Tuning an antibody Fv against a bacterial acyltransferase

The binder covers a patch of short strands and connecting loops on an acyltransferase from the Terrabacteria group, whose sequence here may be just one domain. The heavy chain lies over a stretch rich in proline and valine with charged residues alongside, and the light chain covers the neighboring strands and turns. All structures and outcomes here come from computational prediction, so real binding may differ.

Target sequence: MWSLPTITGQGDVAARLRVGPICRFNVGCFLNLGSSITIGRHVGFGQQVMLLTETHAIGPADYRSGQLTPKPVVIGDGCWIGARATILPGVTIGPGSVVAAGAVVTKDVPPNTLVGGVPARVLRPLPTESGARKAESAPRSPLHEAQP

Starting Fv: VH: DVQLQESGPSLVKPSQTLSLTCSVTGDSIDDDVWSWIRKFPGNRLEYMGYVFIKSPFDYNPSLKSRISITRDTSKNQYYLDLNSVTTEDTATYYCANWSLSYWGQGTLVTVSA VL: DIVLTQSPATLSVTPGNSVSLSCRASQSISLSLHWYQQKSHESPRLLIKYVFVLMSGIPSRFSGSGSGTDFTLSINSVETEDFGMYFCQQSYKSPSTFGGGTKLEIK

Here is the predicted structure of the unmutated complex.
């Protein structure tokens, strides 16, 4: 069995975490629960994935980490979050999406979309049941085609 | 911060092409995914589709033969073209980011002879 | 296409009372259900994403519940500013679809 993720935050952090069935966390995952994290079903996380829900307003030059600003994170059903990806506060990742290893996701990701890089950008759409009729050919699975 | 504004004609004749522009400020159009939604008389909302970097994705099938969503990075704008309109295409048209957390103010387009 | 059925079509309420608005999906959409408010002459405003997640700036009297096919938007102690149209939307399967709306009006 995979290891449990590290959880941080103040107060009743368990009340702020929702995880759907059949999710897998590889070793070293980190969940910052300053705000809520909602994870759907069948989500896979690679090693050392970070889900962050707290940031700071940028303060004056002599103390840049200003007012603490919690923002929730949502990961939709069926997502594959690559190793060492970082999901920033307030990000929603739509169902069926893939985050390439090492990506820093700063904006919401549509469903069935591959994103990667720092900052992460859309690399390409991923096939769906209805999208398979539009694509040249259906890939074997999104996992085989991830990692540009 | 991020602002979207629709522009284009308010009146279009049947069989013509409806063409709208969404101007985006406060973010680069290359850094998000952008969509069009319309609201018919009687309060029905319809998701029309969105555009990726290279090609549209997820056009509503009911519109697929008539719709084109394109973009121009140099102007930080994206566009809706809806061909062969009928009076049934009369609606308020909104541009929005994909997650629908930012909306334009909407523009009413009336299709009549 | 996934059909979202909202009920009731119209809900009359006296300010201060609590209400619940229903959204039912024609097939499971897991947690991919979102709620919007639209007041007269305004654009829709996202209230709640993914059933439970209250957007910044939305009053805590708004809450969501449900999963799968049956979803509820609850408003505790309705205020006069809450009157208007409410829509649910699914983003689980293409094409994304909206419910027909519930009009919340003063009794």
């Amino acid at each position: 069995m995979w290891s449990l993720p590290t959880i941080t935050g103040q107060g009743d952090v368990a009340a702020r975490l929702r995880v759907g069935p059949i999710c897998r966390f590889n070793v070293g995952c980190f969940l910052n629960l300053g705000s809520s994290i909602t994870i759907g079903r069948h989500v896979g996380f690679g090693q050392q994935v970070m889900l962050l829900t707290e940031t700071h307003a940028i303060g004056p030059a002599d103390y840049r980490s200003g007012q603490l600003t919690p923002k929730p994170v949502v990961i939709g059903d069926g997502c594959w979050i690559g190793a060492r990806a970082t999901i920033l506060p307030g990000v929603t990742i739509g169902p069926g999406s893939v985050v390439a290893a090492g990506a820093v996701v700063t904006k919401d990701v549509p469903p069935n979309t591959l994103v990667g890089g720092v900052p992460a950008r859309v690399l390409r759409p991923l096939p769906t049941e209805s999208g398979a009729r539009k694509a040249e050919s259906a890939p074997r699975s999104p996992l085989h085609e991830a990692q540009p | 911060d991020v602002q979207l504004q629709e522009s284009g004609p308010s009146l279009v004749k049947p069989s013509q092409t409806l063409s709208l522009t969404c101007s985006v400020t406060g973010d680069s159009i290359d850094d998000d995914v952008w969509s069009w939604i319309r609201k018919f008389p009687g309060n029905r909302l319809e998701y029309m589709g969105y555009v990726f970097i290279k090609s549209p994705f997820d056009y509503n099938p009911s519109l697929k033969s008539r719709i084109s969503i394109t973009r121009d990075t140099s102007k930080n704008q994206y566009y809706l073209d809806l061909n062969s309109v009928t009076t049934e295409d009369t609606a308020t048209y909104y541009c929005a980011n994909w997650s629908l957390s930012y909306w334009g103010q909407g523009t009413l387009v009336t299709v009549s002879a | 296409d996934i059909v979202l059925t909202q009920s009731p079509a119209t809900l009359s309420v006296t300010p201060g009372n609590s209400v619940s608005l229903s959204c039912r999906a024609s097939q499971s959409i897991s947690l991919s259900l979102h709620w919007y408010q639209q007041k007269s002459h305004e654009s829709p405003r996202l209230l709640i994403k993914y059933v439970f997640v209250l957007m910044s700036g939305i009053p805590s009297r708004f809450s969501g519940s449900g999963s799968g096919t049956d979803f509820t938007l609850s408003i505790n102690s309705v205020e006069t500013e809450d009157f208007g149209m409410y829509f649910c939307q699914q983003s689980y399967k293409s094409p994304s679809t909206f419910g027909g709306g519930t009009k919340l009006e003063i009794k």

H: and L: mark the binder's heavy and light chains, and residues without a prefix belong to the target. Numbering is sequential along each chain. Each candidate is built on and compared with the reference, meaning the best design so far.

The first candidate is L:S94->F in CDR-L3, where the serine makes no lasting contact with the target. It is predicted to bind more weakly. The phenylalanine finds no steady partner either, and the binder shifts on the target, though the contacts do not show why.

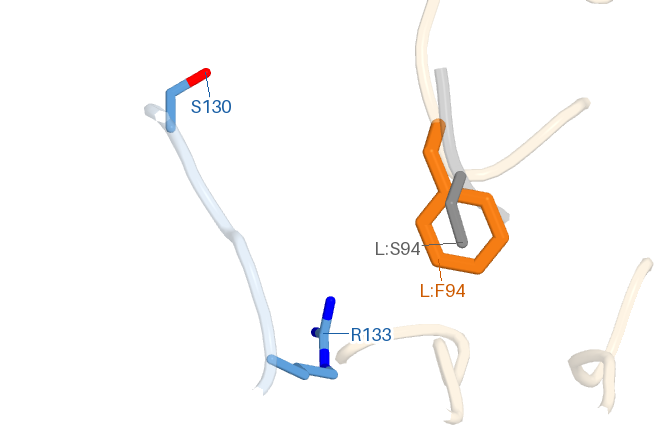
L:S94->F near S130 and R133, with the old side chain gray, the new one orange and target residues blue. The close-ups each come from a single predicted structure, whose polar contacts are dashed; some don't hold up in repeat predictions, and the text doesn't count them.

Next come H:D31->F, L:L31->R, L:Y50->Q and L:F52->V together. H:D31, in CDR-H1, rests against K107 and forms a salt bridge with R121. L:L31 grazes T38, L:Y50 lies on V74 and T92, and L:F52 leans on R18. The calculation strongly disfavors this candidate and gives no reliable placement for it. Giving up a salt bridge and light-chain aromatic packing at once is a plausible cause, but the effects cannot be separated.

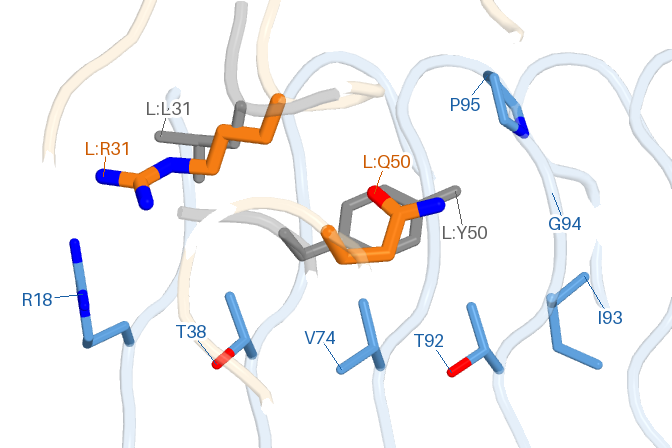
L:Y50->Q and L:L31->R, with target residues including R18, T38, V74 and T92.

Another candidate combines H:D32->V, H:F57->W, L:F52->L and L:Y92->R. H:D32 brushes K107, H:F57 in CDR-H2 sits against P125, L:F52 contacts R18, and L:Y92 in CDR-L3 just reaches D77 and P95. Predicted binding is much weaker. The complex is too uncertain to read new contacts from, so no single substitution can be blamed.

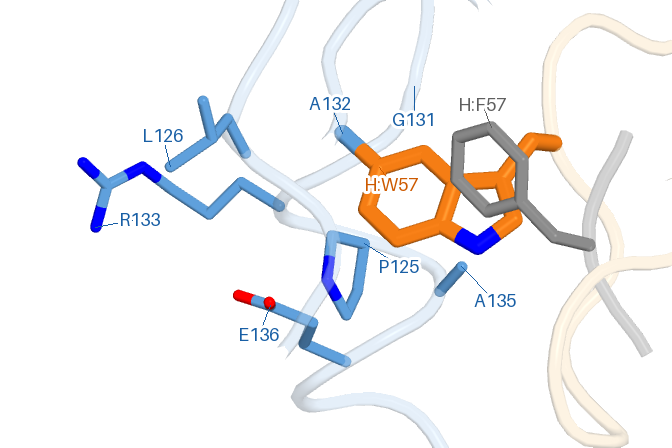
H:F57->W, with P125, L126 and nearby target residues.

The following set is L:S30->E, L:F52->L, L:Y92->F and L:S94->Q. L:S30, in CDR-L1, hydrogen-bonds to D77, while the others have the contacts already described: R18, the fringe of D77 and P95, and nothing steady. The modelled interface deteriorates sharply, again without a trustworthy arrangement. A glutamate next to D77 could replace a hydrogen bond with repulsion, although that is only an inference from a mixed candidate.

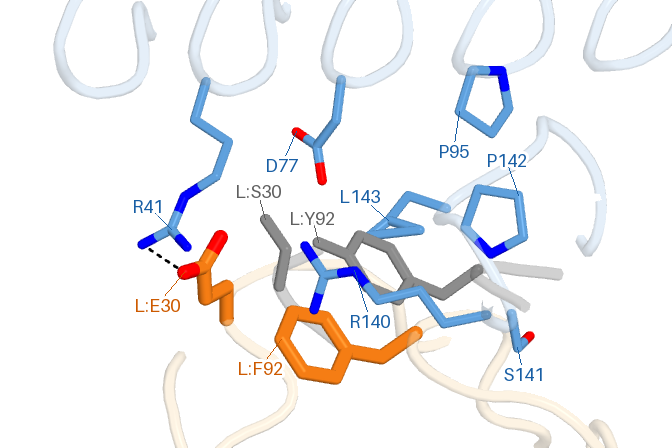
L:S30->E and L:Y92->F, with target residues including R41, D77 and P95.

L:V53->I adds one carbon to a CDR-L2 side chain that rests on P72. This is predicted to improve binding, and it becomes the reference. The isoleucine stays on P72 while the binder repositions. H:V33 now meets V122, and L:Y92 hydrogen-bonds to D77 and lies against P95. In exchange, H:S99 leaves D108, L:F52 leaves R18, and L:K49 loses its hydrogen bond to T92. The benefit probably comes from this overall reseating more than from the local contact.

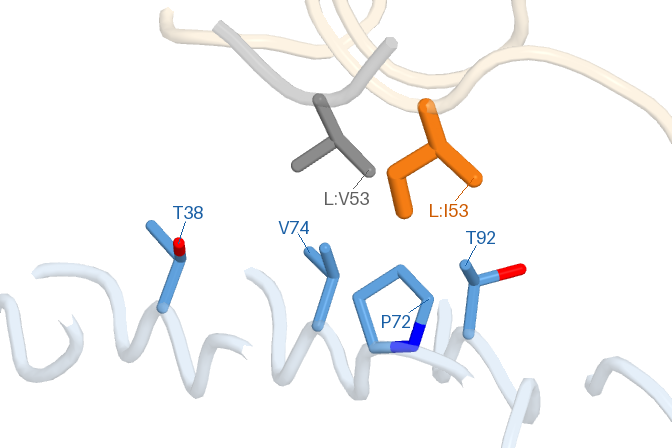
L:V53->I beside T38, P72, V74 and T92.

The next candidate pairs H:S99->N with L:Y50->N. H:S99, in CDR-H3, now has no stable partner, and L:Y50 in CDR-L2 still covers V74 and T92. The calculation favors the pair, and both substitutions are carried forward. H:N99 hydrogen-bonds to D108, plausibly because its amide reaches further than a serine hydroxyl. L:N50 keeps touching V74 and T92, so a ring is not required there, and L:Y92 settles against D77. Neither substitution is tested alone, so they share the credit.

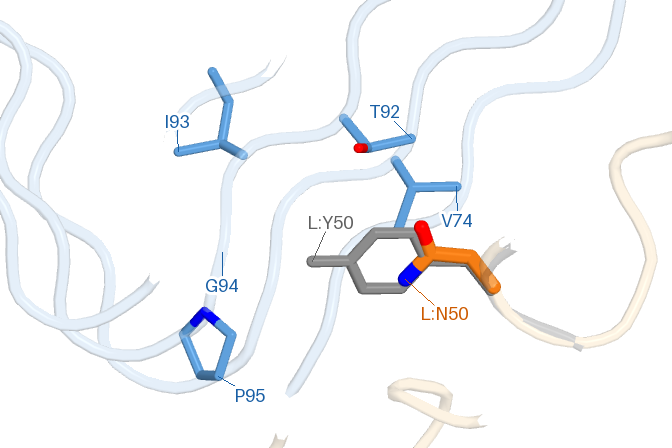
L:Y50->N with V74, T92 and neighboring target residues.

Then H:F52->I, L:L31->T, L:N50->S and L:I53->M are made together. H:F52, in CDR-H2, lies across T113, V122 and P125. L:L31 contacts T38, L:N50 contacts V74 and T92, and L:I53 sits on P72. Predicted binding is essentially unchanged, and the reference stays. H:I52 touches V122, R124 and P125, L:T31 only skims T38 and V74, L:S50 hydrogen-bonds to T92, and L:M53 spans P72 and V74. L:F52 also reaches P72, while L:K49 comes off T92. These positions seem to allow some variation, though gains may be masking losses.

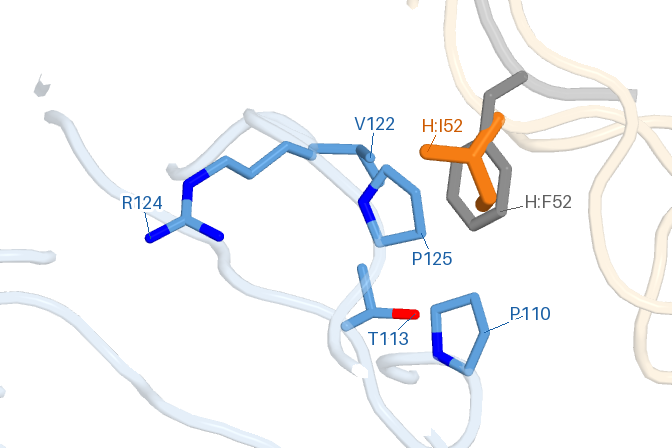
H:F52->I among P110, T113, V122, R124 and P125.

A further candidate carries H:D31->A, H:F52->Y, L:S30->G and L:I53->L. H:D31 has a backbone hydrogen bond to K107 and its salt bridge with R121, and L:S30 hydrogen-bonds to D77. H:F52 and L:I53 sit on their nonpolar patches as before. This is predicted to impair binding severely, and the binder moves. H:A31 keeps the backbone bond but cannot pair with R121, and L:G30 hardly reaches D77. H:Y52 contacts P110, T113 and V122 and hydrogen-bonds to T113, while L:L53 covers P72 and V74. L:K49 trades its packing on T92 for a hydrogen bond, and L:N50 loses T92. The missing side-chain bonds to R121 and D77 are the likeliest cost, though neither is isolated.

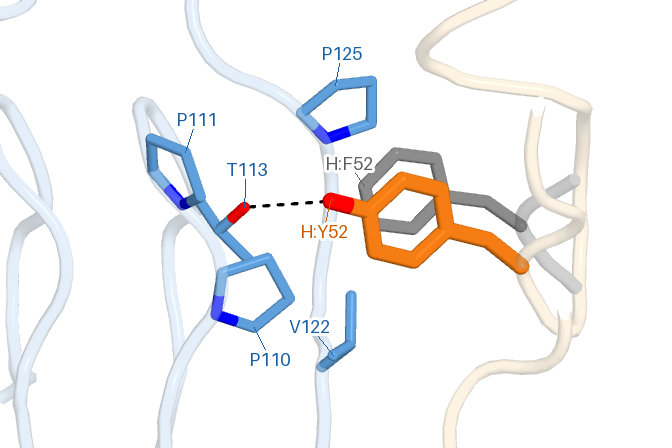
H:F52->Y with P110, P111, T113, V122 and P125.

H:D27->W and L:K49->N both replace charged residues. H:D27, in CDR-H1, forms a salt bridge with K107. L:K49, a framework residue, hydrogen-bonds to the G90 backbone, lies along T92 and pairs with D108. The candidate is heavily disfavored by the calculation and has no dependable docked structure. Neither new side chain can form a salt bridge, which suggests that at least one of these charge pairs matters.

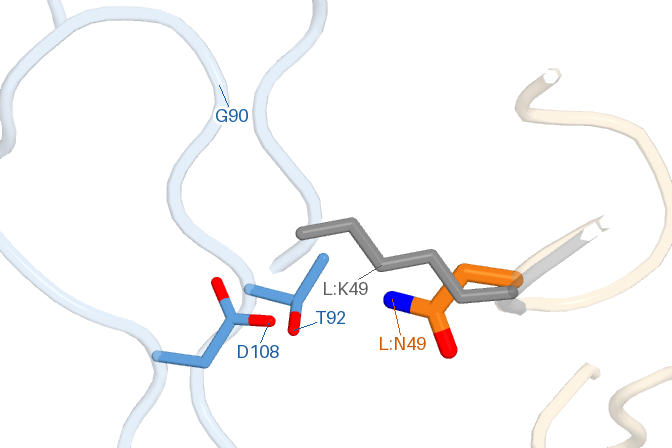
L:K49->N, overlaid on the reference pose, with G90, T92 and D108.

L:L31->R now appears alone, replacing the CDR-L1 leucine that rests on T38. The modelled interface deteriorates. The arginine still touches T38 but brings its positive charge close to R18, and both L:K49 and L:N50 lose their packing on T92. Repulsion is a reasonable explanation, and it may also have contributed in the earlier mixed candidate containing this substitution.

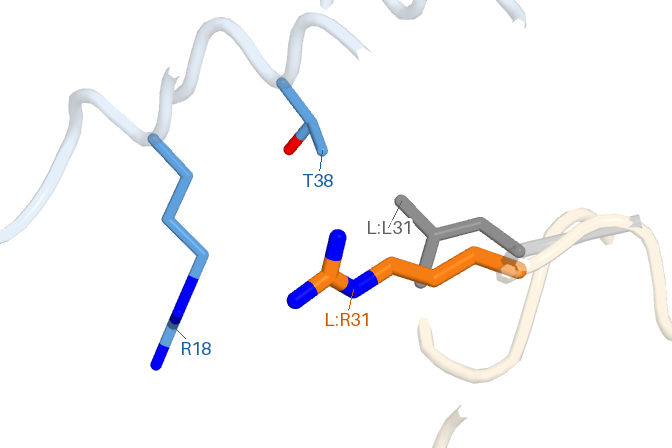
L:L31->R next to R18 and T38.

L:K93->R changes a CDR-L3 lysine that has no regular contact with the target. The calculation is about indifferent, and the reference is kept. The arginine makes no steady contact either, and it preserves the charge, so little change is unsurprising.

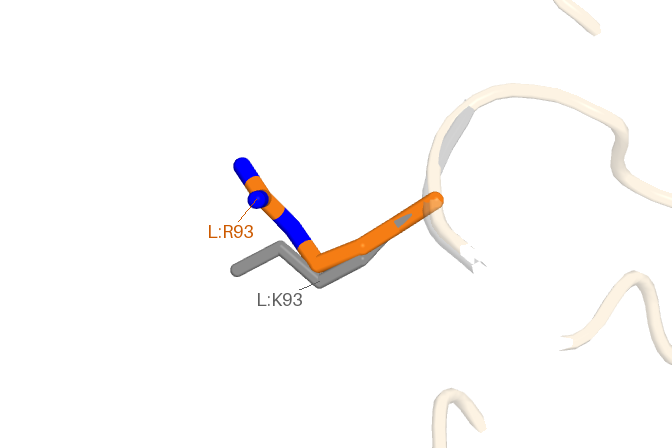
L:K93->R, with no target residue near enough to be drawn.

The next candidate combines H:I53->E, H:F57->M, H:S101->A and L:K93->R. In CDR-H2, H:I53 grazes V122 and H:F57 lies on P125, L126 and T128. Neither H:S101 nor L:K93 has a steady partner. It is predicted to bind more tightly and becomes the reference with all four substitutions. H:M57 reaches P110 and T113 instead, and H:S55 takes up contact with P125. H:E53, H:A101 and L:R93 make no lasting contacts. A flexible methionine fitting against proline is an appealing explanation, and L:K93->R did little alone, but indirect effects of the other substitutions remain possible.

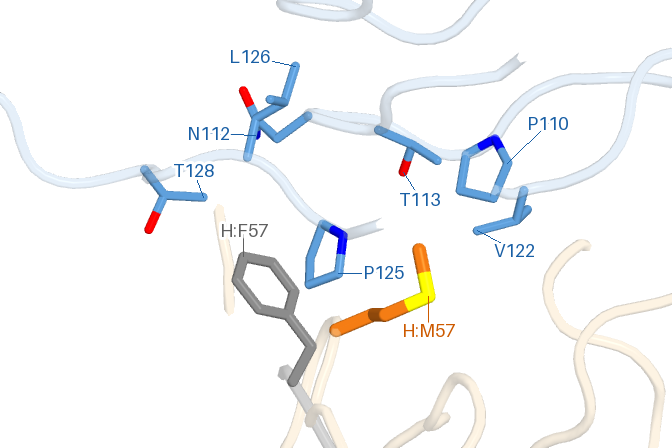
H:F57->M, with target residues including P110, T113, P125, L126 and T128.

On that background come H:D30->S, H:V33->A, H:F52->L and H:M57->T. H:D30 has a backbone hydrogen bond to R121, H:V33 skims V122, H:F52 presses on V122, and H:M57 contacts P110 and T113. The set is predicted to impair binding and is dropped. H:L52 touches V122 and P125, but H:S30, H:A33 and H:T57 hold no steady contacts, and H:D31 loses its backbone bond to K107. The shorter side chains probably leave the heavy chain less well supported.

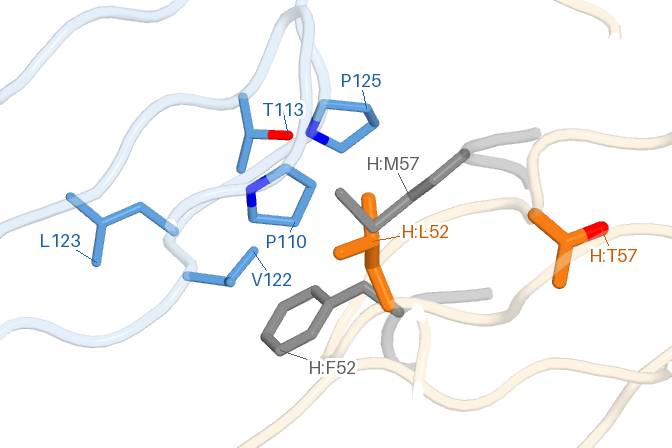
H:F52->L and H:M57->T with P110, T113, V122, L123 and P125.

L:K49->R swaps one basic side chain for another at the framework position that engages G90, T92 and D108. It is predicted to bind far more weakly. The arginine keeps the bond to the G90 backbone and hydrogen-bonds to T92, but the packing on T92 and the salt bridge with D108 are gone. Positive charge alone appears insufficient, and lysine's length and compact tip probably matter. That also fits the candidate with asparagine here.

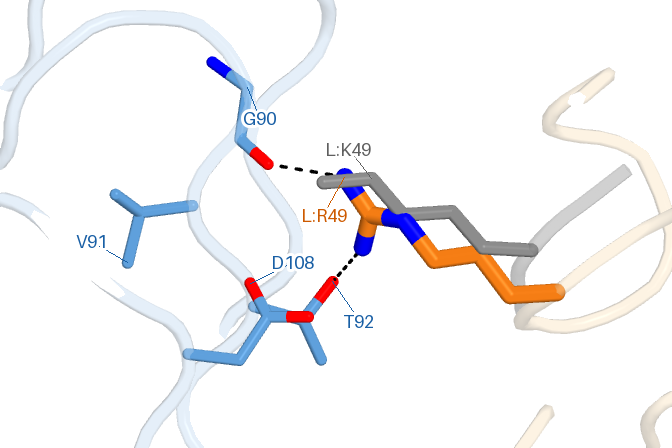
L:K49->R with G90, V91, T92 and D108.

The best design overall is therefore the standing reference, which the calculation favors over the start by a wide margin and models with a confident interface. It carries H:I53->E, H:F57->M, H:S99->N, H:S101->A, L:Y50->N, L:V53->I and L:K93->R.

Final Fv: VH: DVQLQESGPSLVKPSQTLSLTCSVTGDSIDDDVWSWIRKFPGNRLEYMGYVFEKSPMDYNPSLKSRISITRDTSKNQYYLDLNSVTTEDTATYYCANWNLAYWGQGTLVTVSA VL: DIVLTQSPATLSVTPGNSVSLSCRASQSISLSLHWYQQKSHESPRLLIKNVFILMSGIPSRFSGSGSGTDFTLSINSVETEDFGMYFCQQSYRSPSTFGGGTKLEIK

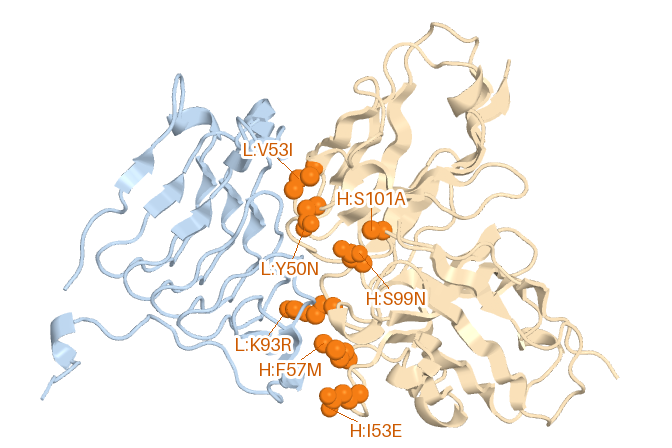
The final complex, with the target pale blue, the binder pale orange and side chains that differ from the start as orange spheres.

Against this target, the predictions favor nonpolar packing framed by well-placed polar partners. On the heavy chain, that means aspartates at H:27 and H:31 facing K107 and R121, and an asparagine at H:99 for D108. H:W98, which is never varied, covers D108 through P111. Hydrophobic side chains at H:52 and H:57, here phenylalanine and methionine, cover V122, P110 and T113.

On the light chain, they favor lysine at L:49, isoleucine over valine at L:53 against P72, and an uncharged residue at L:31. L:S30 and L:Y92 offer hydroxyls to D77, and a modest polar side chain at L:50 is enough for V74 and T92. The clearest things to avoid are arginine at L:49 or L:31 and phenylalanine at L:94, each disfavored on its own. Removing the heavy-chain salt bridges, shortening H:M57 or losing the L:30 hydroxyl also looks risky, though that evidence comes only from combined substitutions.